The starting design is a 91-residue minibinder directed at a MarR-family DNA-binding transcriptional regulator from Actinomycetes. All structures and binding effects described here are predicted by computation rather than measured in a laboratory.

Target sequence: MSRMTTPLRDELRRLRIELRILNDAVAAEVGLNPRDLDILDVIDREGPCTPSTLAERTGYRRATLTSVINRLHRDGWIVRRTAPDDGRSSILASTARFDEIRALYAPADDIDSAISQKYNEQQRATIAQALSLVTSHLRGLSEGTVPPEKQGP

Starting design: MSEESSLENQKVLDSGVKILREHGGGEGKPPFSPEDIEEIKKELKKMSTKDLKFAYKIFSLLAEEGSKVGQNVTNLKIFVDLLKEEIEKRQ

A model of the two together, with the target as the first chain:
């Protein structure tokens, strides 16, 4: 029995590689290491979090997240709110400074134009549904794994 | 404040954050649907009044700060209002 990679799976691998390269370039441009940008993106995209829920979401160790949160907060990328009676309980949220990052990703918005030139509305809806299925499946897989600790600029 | 009390408070915040995230409470998300609101209300009814009051305090501060720094806090404010409504029902 052959276990060949399908064209779809090959394209998903290529997409992952290109997204990582783009993410590294964006991180370098704004002075963040790639890990810090990844964590900031989760905070901005998914809304407020605590250090605990961020650890569960990302799979990173608490010690790693503490360092990242401190850097992001120091540099104005996030706000940290503590309970009035409990300085150890906190919620994190991104700031408007994230607009600097959005601006660097803006050229990728041309993807919709390129796709629309080749695919009709029904085909584009099907593609979006397929990508949504992939992202949902990947999220289920990642919640069962622990990422490597080593990250660098 | 004892370490146990701080961990309990942290769990309350974790629970509130998970409710908010499950229903799409992040930047750029559409306002909660009526179905989302009903599901959130069911989840809030499971929380103690003490926990609801603590959550209300913290999420209100977060909404205020987010508004001041230009974040879209529409869903966060809806969540805060739902917390307040549940607290008021309990007296």
């Amino acid at each position: 029995m052959s276990r060949m990679t399908t064209p779809l799976r090959d394209e998903l691998r290529r997409l992952r590689i290109e997204l990582r390269i783009l993410n590294d370039a964006v991180a370098a441009e704004v002075g963040l290491n790639p890990r810090d940008l990844d964590i900031l993106d989760v905070i901005d995209r998914e809304g407020p979090c605590t250090p605990s829920t961020l650890a569960e979401r990302t799979g990173y160790r608490r010690a790693t997240l503490t360092s990242v949160i401190n850097r992001l907060h120091r540099d104005g990328w996030i706000v940290r709110r503590t309970a009035p009676d409990d300085g150890r309980s906190s919620i994190l949220a991104s700031t408007a400074r994230f607009d600097e990052i959005r601006a660097l990703y803006a050229p990728a918005d041309d993807i919709d134009s390129a796709i629309s030139q080749k695919y009709n509305e029904q085909q584009r809806a099907t593609i979006a549904q397929a990508l949504s299925l992939v992202t949902s499946h990947l999220r289920g897989l990642s919640e069962g794994t622990v990422p490597p600790e080593k990250q660098g600029p | 404040m004892s370490e146990e009390s701080s961990l309990e408070n942290q769990k309350v915040l974790d629970s509130g954050v998970k409710i908010l995230r499950e229903h799409g409470g992040g930047e750029g998300k559409p306002p909660f649907s009526p179905e989302d609101i009903e599901e959130i209300k069911k989840e809030l009814k499971k929380m103690s009044t003490k926990d609801l009051k603590f959550a209300y305090k913290i999420f209100s501060l977060l909404a205020e700060e987010g508004s001041k720094v230009g974040q879209n806090v529409t869903n966060l404010k809806i969540f805060v209002d739902l917390l307040k409504e549940e607290i008021e029902k309990r007296q």

The binder meets the target mainly through helices 1 and 3. On helix 1, Ser6 and Asn9 hydrogen-bond to target Asp86, Leu13 and Val17 lie against target Ile91 and Pro48 respectively, Asp14 hydrogen-bonds to target Thr50, and Lys18 pairs with target Glu56. The following loop passes target Asp44 and Arg45. Helix 3 covers target Arg81, Ala83, Pro84 and Ile91, and binder Gln71, just beyond it, hydrogen-bonds to target Ser94. This design is the first lead, and every mutation is made in the binder.

## Variant 1: Leu61Tyr

Leu61, on helix 3, rests against target Pro84. With Leu61Tyr, predicted affinity is essentially unchanged, and the starting design remains the current lead. The tyrosine contacts target Arg81 instead, apparently trading one contact for another of similar value.

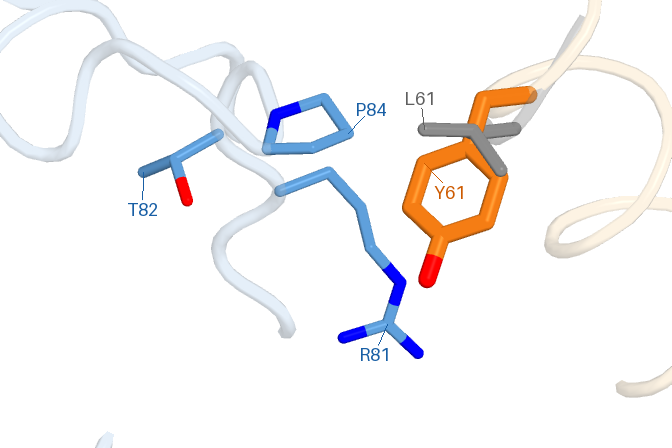
Leu61Tyr near target Arg81, Thr82 and Pro84, with the old side chain in gray, the new one in orange and target residues in blue. In every panel, a dashed line is a polar contact in that particular model; the text goes by what most predictions agree on, which may be fewer bonds.

## Variant 2: Glu65Asp

Glu65Asp shortens a helix 3 side chain that lies along target Arg81 and forms a salt bridge with it. Predicted affinity increases, making this variant the current lead. Aspartate keeps the salt bridge, and binder Leu61 now also touches that arginine. The shorter side chain may hold the charge pair with less flexibility to lose on binding.

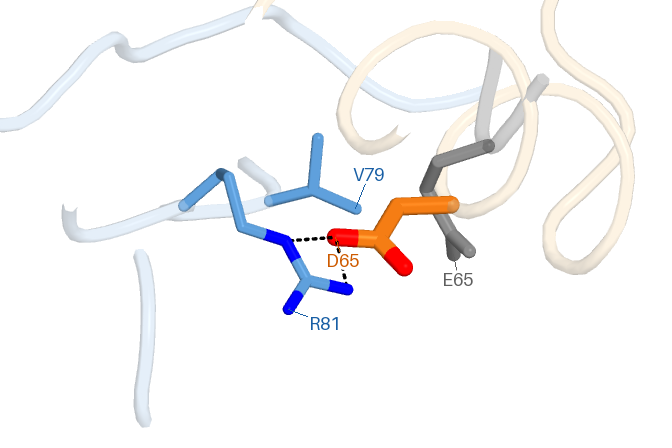
Glu65Asp beside target Val79 and Arg81.

## Variant 3: Asp14Glu

Asp14, on helix 1, hydrogen-bonds to target Thr50 and touches Thr53. Lengthening it with Asp14Glu gives a predicted loss, so aspartate stays. Glutamate contacts target Thr50, Ser52 and Thr53 but lacks the hydrogen bond, probably because its carboxylate reaches past the threonine hydroxyl.

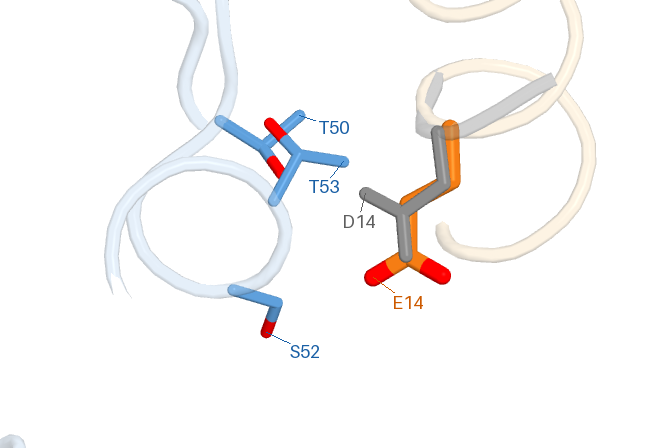
Asp14Glu with target Thr50, Ser52 and Thr53.

## Variant 4: Gly26Ala

Gly26Ala adds a methyl group where the binder's loop skims target Asp44 through Gly47. The predicted effect is neutral, and glycine is retained. Alanine only grazes the same stretch and target Pro48, so it likely buries too little surface to matter.

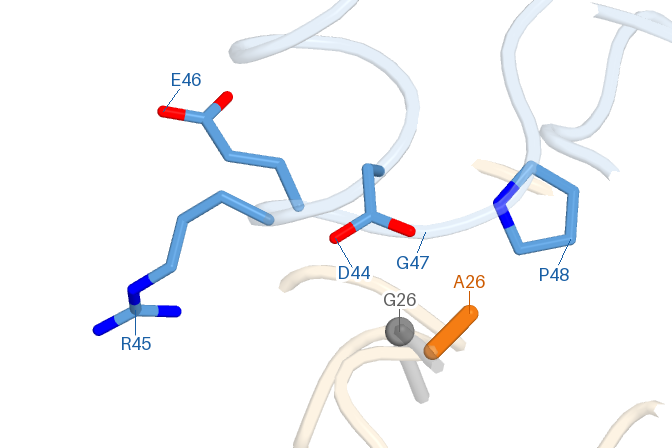
Gly26Ala alongside target Asp44 through Pro48.

## Variant 5: Phe59Leu/Leu61Trp

Phe59Leu/Leu61Trp alters helix 3, where Phe59 contacts target Ile91 and Leu61 contacts target Arg81. Predicted affinity decreases, and neither mutation is kept. Leu59 scarcely reaches target Ile91, while Trp61 lies over target Thr82, Ala83 and Pro84. Helix 1 also shifts its contacts, with Val17 leaving target Pro48. Looser packing at position 59 could be responsible, as could the bulk of tryptophan.

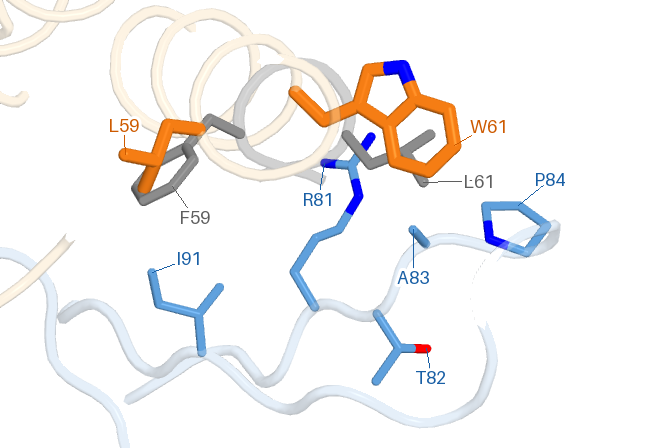
Phe59Leu/Leu61Trp with target Arg81 through Pro84 and Ile91.

## Variant 6: Lys29Thr/Ile58Lys

Lys29, in the binder's loop, sits near the like charge of target Arg45, and Ile58, on helix 3, touches target Ala83 and Ile91. The predicted effect of Lys29Thr/Ile58Lys is negative, leaving the current lead in place. Thr29 meets target Arg45 without repulsion, but Lys58 keeps only the Ala83 contact, and binder Asn9 loses its hydrogen bond to target Asp86. Placing a charge on a nonpolar patch is the likelier cause, although the mutations are not separated.

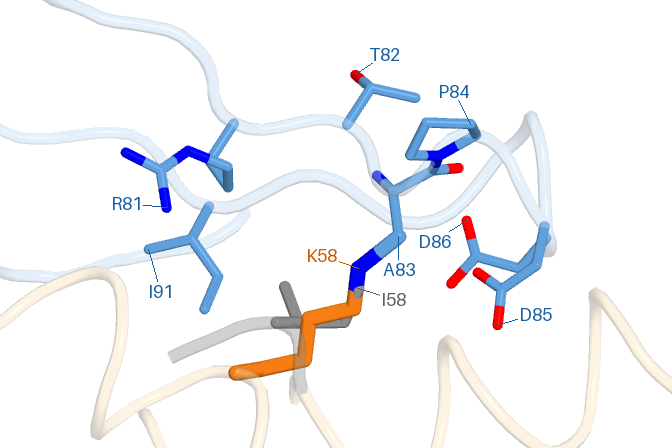
Ile58Lys with target Arg81 through Asp86 and Ile91.

## Variant 7: Leu20Tyr

Leu20Tyr enlarges a helix 1 residue that only brushes target Pro48. The result is a predicted loss, and leucine stays. Tyrosine makes fuller contact with the proline, so the contacts do not explain the decrease.

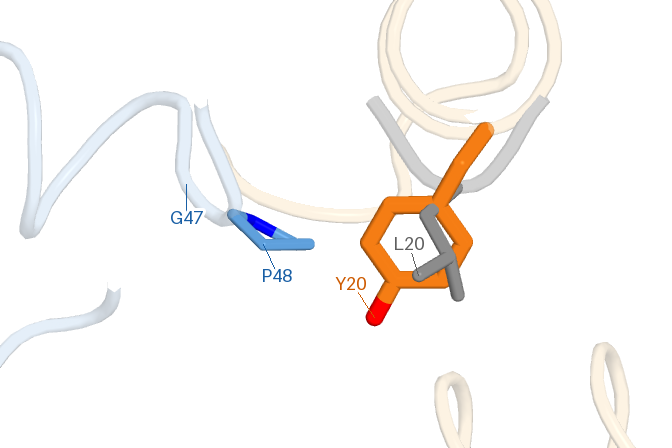
Leu20Tyr next to target Gly47 and Pro48.

## Variant 8: Arg21Lys/Phe59Ser

Arg21, on helix 1, lies against target Glu46 and near target Arg139, while binder Phe59 touches target Ile91. With Arg21Lys/Phe59Ser, predicted affinity decreases sharply, and the variant is dropped. No reliable bound arrangement is predicted, so new contacts cannot be assigned. Both variants lacking Phe59 fare poorly, suggesting that its ring supports the interface or the fold, but each carries a second mutation.

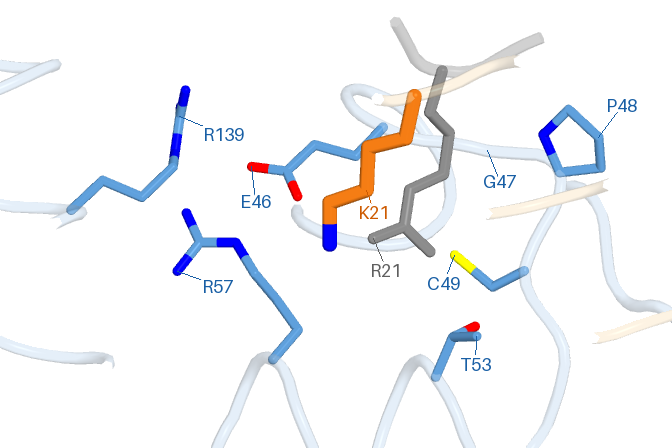
Arg21Lys amid target residues including Glu46, Thr53, Arg57 and Arg139.

## Variant 9: Leu13Glu

Leu13, on helix 1, spans target Ser89, Ser90 and Ile91. Leu13Glu has a negative predicted effect and is not carried forward. Glutamate hydrogen-bonds to target Ser89 and still touches Ile91, but the new bond probably does not repay the cost of drawing a charge out of water beside a nonpolar side chain.

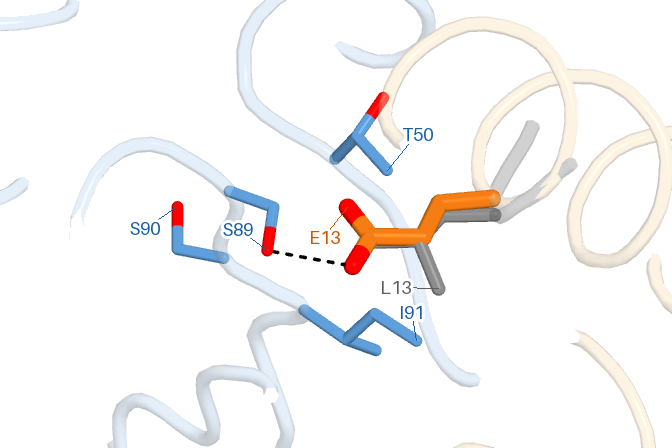
Leu13Glu with target Thr50, Ser89, Ser90 and Ile91.

## Variant 10: Val17Ile/Glu27Arg

Val17, on helix 1, nestles among target Pro48, Cys49, Thr50, Thr53 and Ile91. Glu27, in the binder's loop, shares a backbone hydrogen bond with the like-charged target Asp44. Val17Ile/Glu27Arg produces a predicted loss, so the current lead stands. Ile17 gives up target Thr50 and Ile91, while Arg27 forms a salt bridge with target Asp44 but loses the backbone bond and approaches target Arg102. Crowding at position 17 or the exchange at position 27 may account for the result.

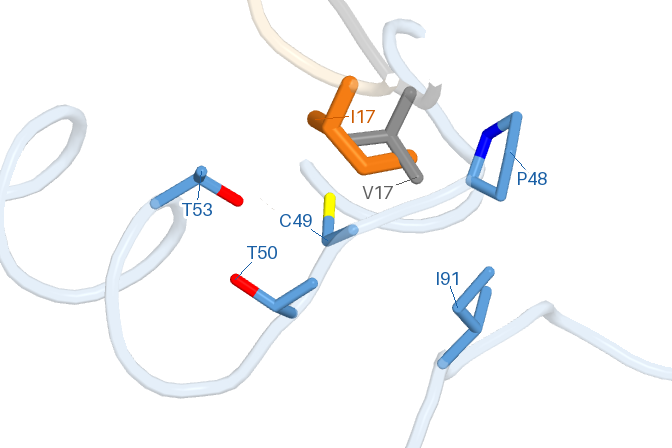
Val17Ile among target Pro48, Cys49, Thr50, Thr53 and Ile91.

## Variant 11: Lys57Phe

Lys57Phe replaces a helix 3 lysine that leans on target Pro84. Predicted affinity decreases, and lysine is retained. Phenylalanine touches the same proline, and binder Gln10 gains a backbone hydrogen bond to target Ser89, leaving no evident cause among the contacts.

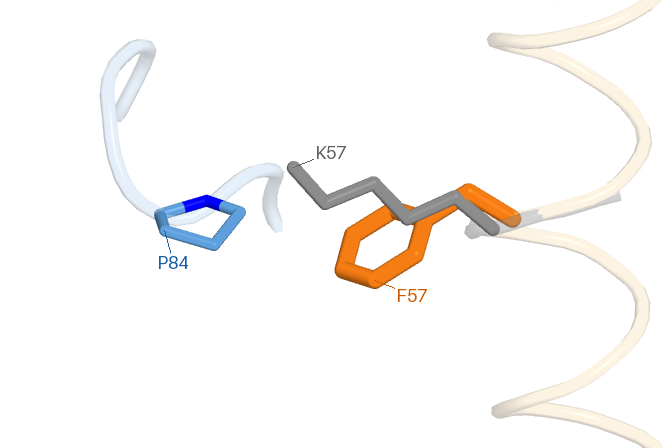
Lys57Phe beside target Pro84.

## Variant 12: Glu27Ser/Val69Arg

Glu27Ser/Val69Arg changes the loop residue bonded to target Asp44 and a helix 3 valine touching target Thr95. The predicted effect is negative, and both mutations are set aside. Ser27 keeps the backbone bond and adds hydrogen bonds to target Asp44 and Arg102, while Arg69 contacts target Val79 and Thr95. However, binder Leu13 parts from target Ile91, which may outweigh these additions.

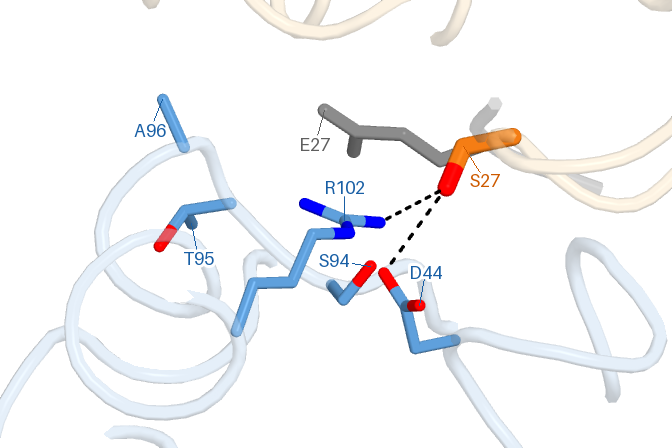
Glu27Ser with target Asp44, Ser94, Thr95, Ala96 and Arg102.

## Variant 13: Gln10Ser/Val69Gln

Gln10, on helix 1, touches target Ser89, and binder Val69 touches target Thr95. Gln10Ser/Val69Gln brings a large predicted loss and is discarded. The binder cannot be placed on the target with confidence. Both polar replacements of Val69 accompany losses, hinting that a compact nonpolar residue suits this position, though neither is tested alone.

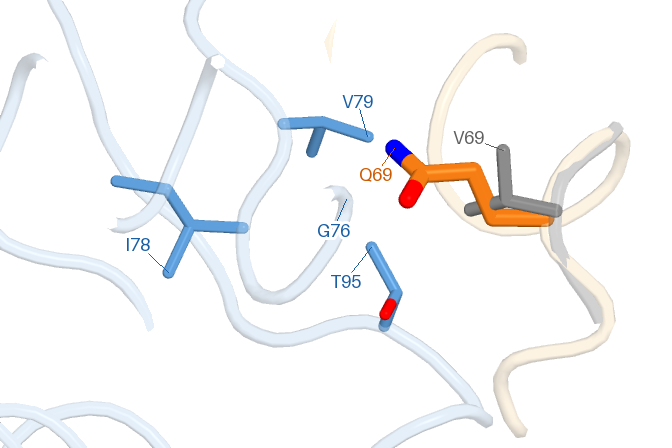
Val69Gln, overlaid on the earlier design's pose, near target Gly76, Ile78, Val79 and Thr95.

## Variant 14: Ile58Met

Ile58Met puts an unbranched side chain where helix 3 meets target Ala83 and Ile91. Predicted affinity increases markedly, and this variant becomes the current lead. Methionine keeps both contacts and extends to target Arg81 and Thr82. Elsewhere, binder Arg21 gains a salt bridge with target Glu46 and a hydrogen bond to the Gly47 backbone. Methionine likely fits along the strand because it is both flexible and nonpolar, whereas the lysine tried earlier offers length but brings a charge.

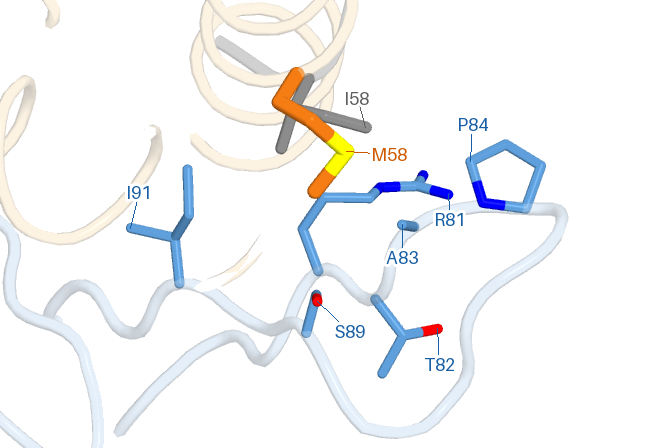
Ile58Met with target Arg81 through Pro84, Ser89 and Ile91.

## Variant 15: Lys29Ser/Gly66Leu

Binder Lys29 lies against the like-charged target Arg45, while Gly66, on helix 3, has no consistent partner. Lys29Ser/Gly66Leu yields a predicted gain and becomes the current lead. Ser29 hardly meets the arginine, and Leu66 reaches target Val79 and Ala93, although binder Arg21 loses its recently formed bonds. Added nonpolar burial and relief of repulsion are both plausible causes, and their shares cannot be separated.

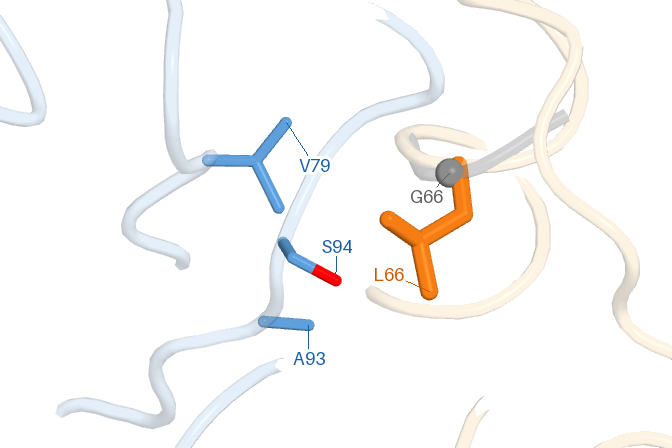
Gly66Leu near target Val79, Ala93 and Ser94.

## The final design

The best design overall carries Lys29Ser/Ile58Met/Glu65Asp/Gly66Leu. It shows a large predicted gain over the start, and its interface is modelled with confidence.

Final sequence: MSEESSLENQKVLDSGVKILREHGGGEGSPPFSPEDIEEIKKELKKMSTKDLKFAYKMFSLLAEDLSKVGQNVTNLKIFVDLLKEEIEKRQ

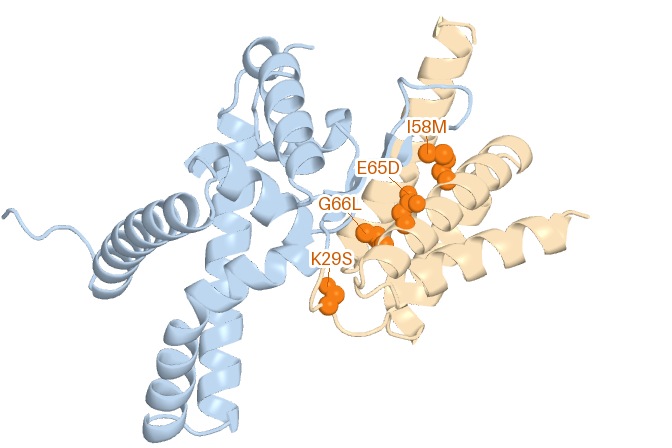
The final complex, with the target in pale blue, the binder in pale orange and side chains that differ from the start as orange spheres.

## What the predictions favor

The predictions favor nonpolar coverage of the target's strands and nearby Pro48. Binder Leu13, Met58, Phe59 and Leu62 gather around target Ile91, Val17 sits against target Pro48, and Leu66 extends the coverage to target Val79 and Ala93. Methionine at position 58 has the strongest individual support.

Around this core, short acidic side chains are preferred at binder positions 14 and 65, facing target Thr50 and Arg81. A small neutral residue at position 29 may suit target Arg45, though it is only tested in combination. Hydrogen bonds from binder Ser6, Asn9 and Gln71 and the Lys18 salt bridge remain in the final design, but no variant probes them.

The predictions disfavor a negative charge at binder position 13, a longer acid at 14, tyrosine at 20 and phenylalanine at 57. With less certainty, paired mutations argue against enlarging Val17, replacing Glu27, charging position 58, shrinking Phe59 or making Val69 polar. Extra contacts alone are a poor guide, since several variants add hydrogen bonds or salt bridges and still lose predicted affinity.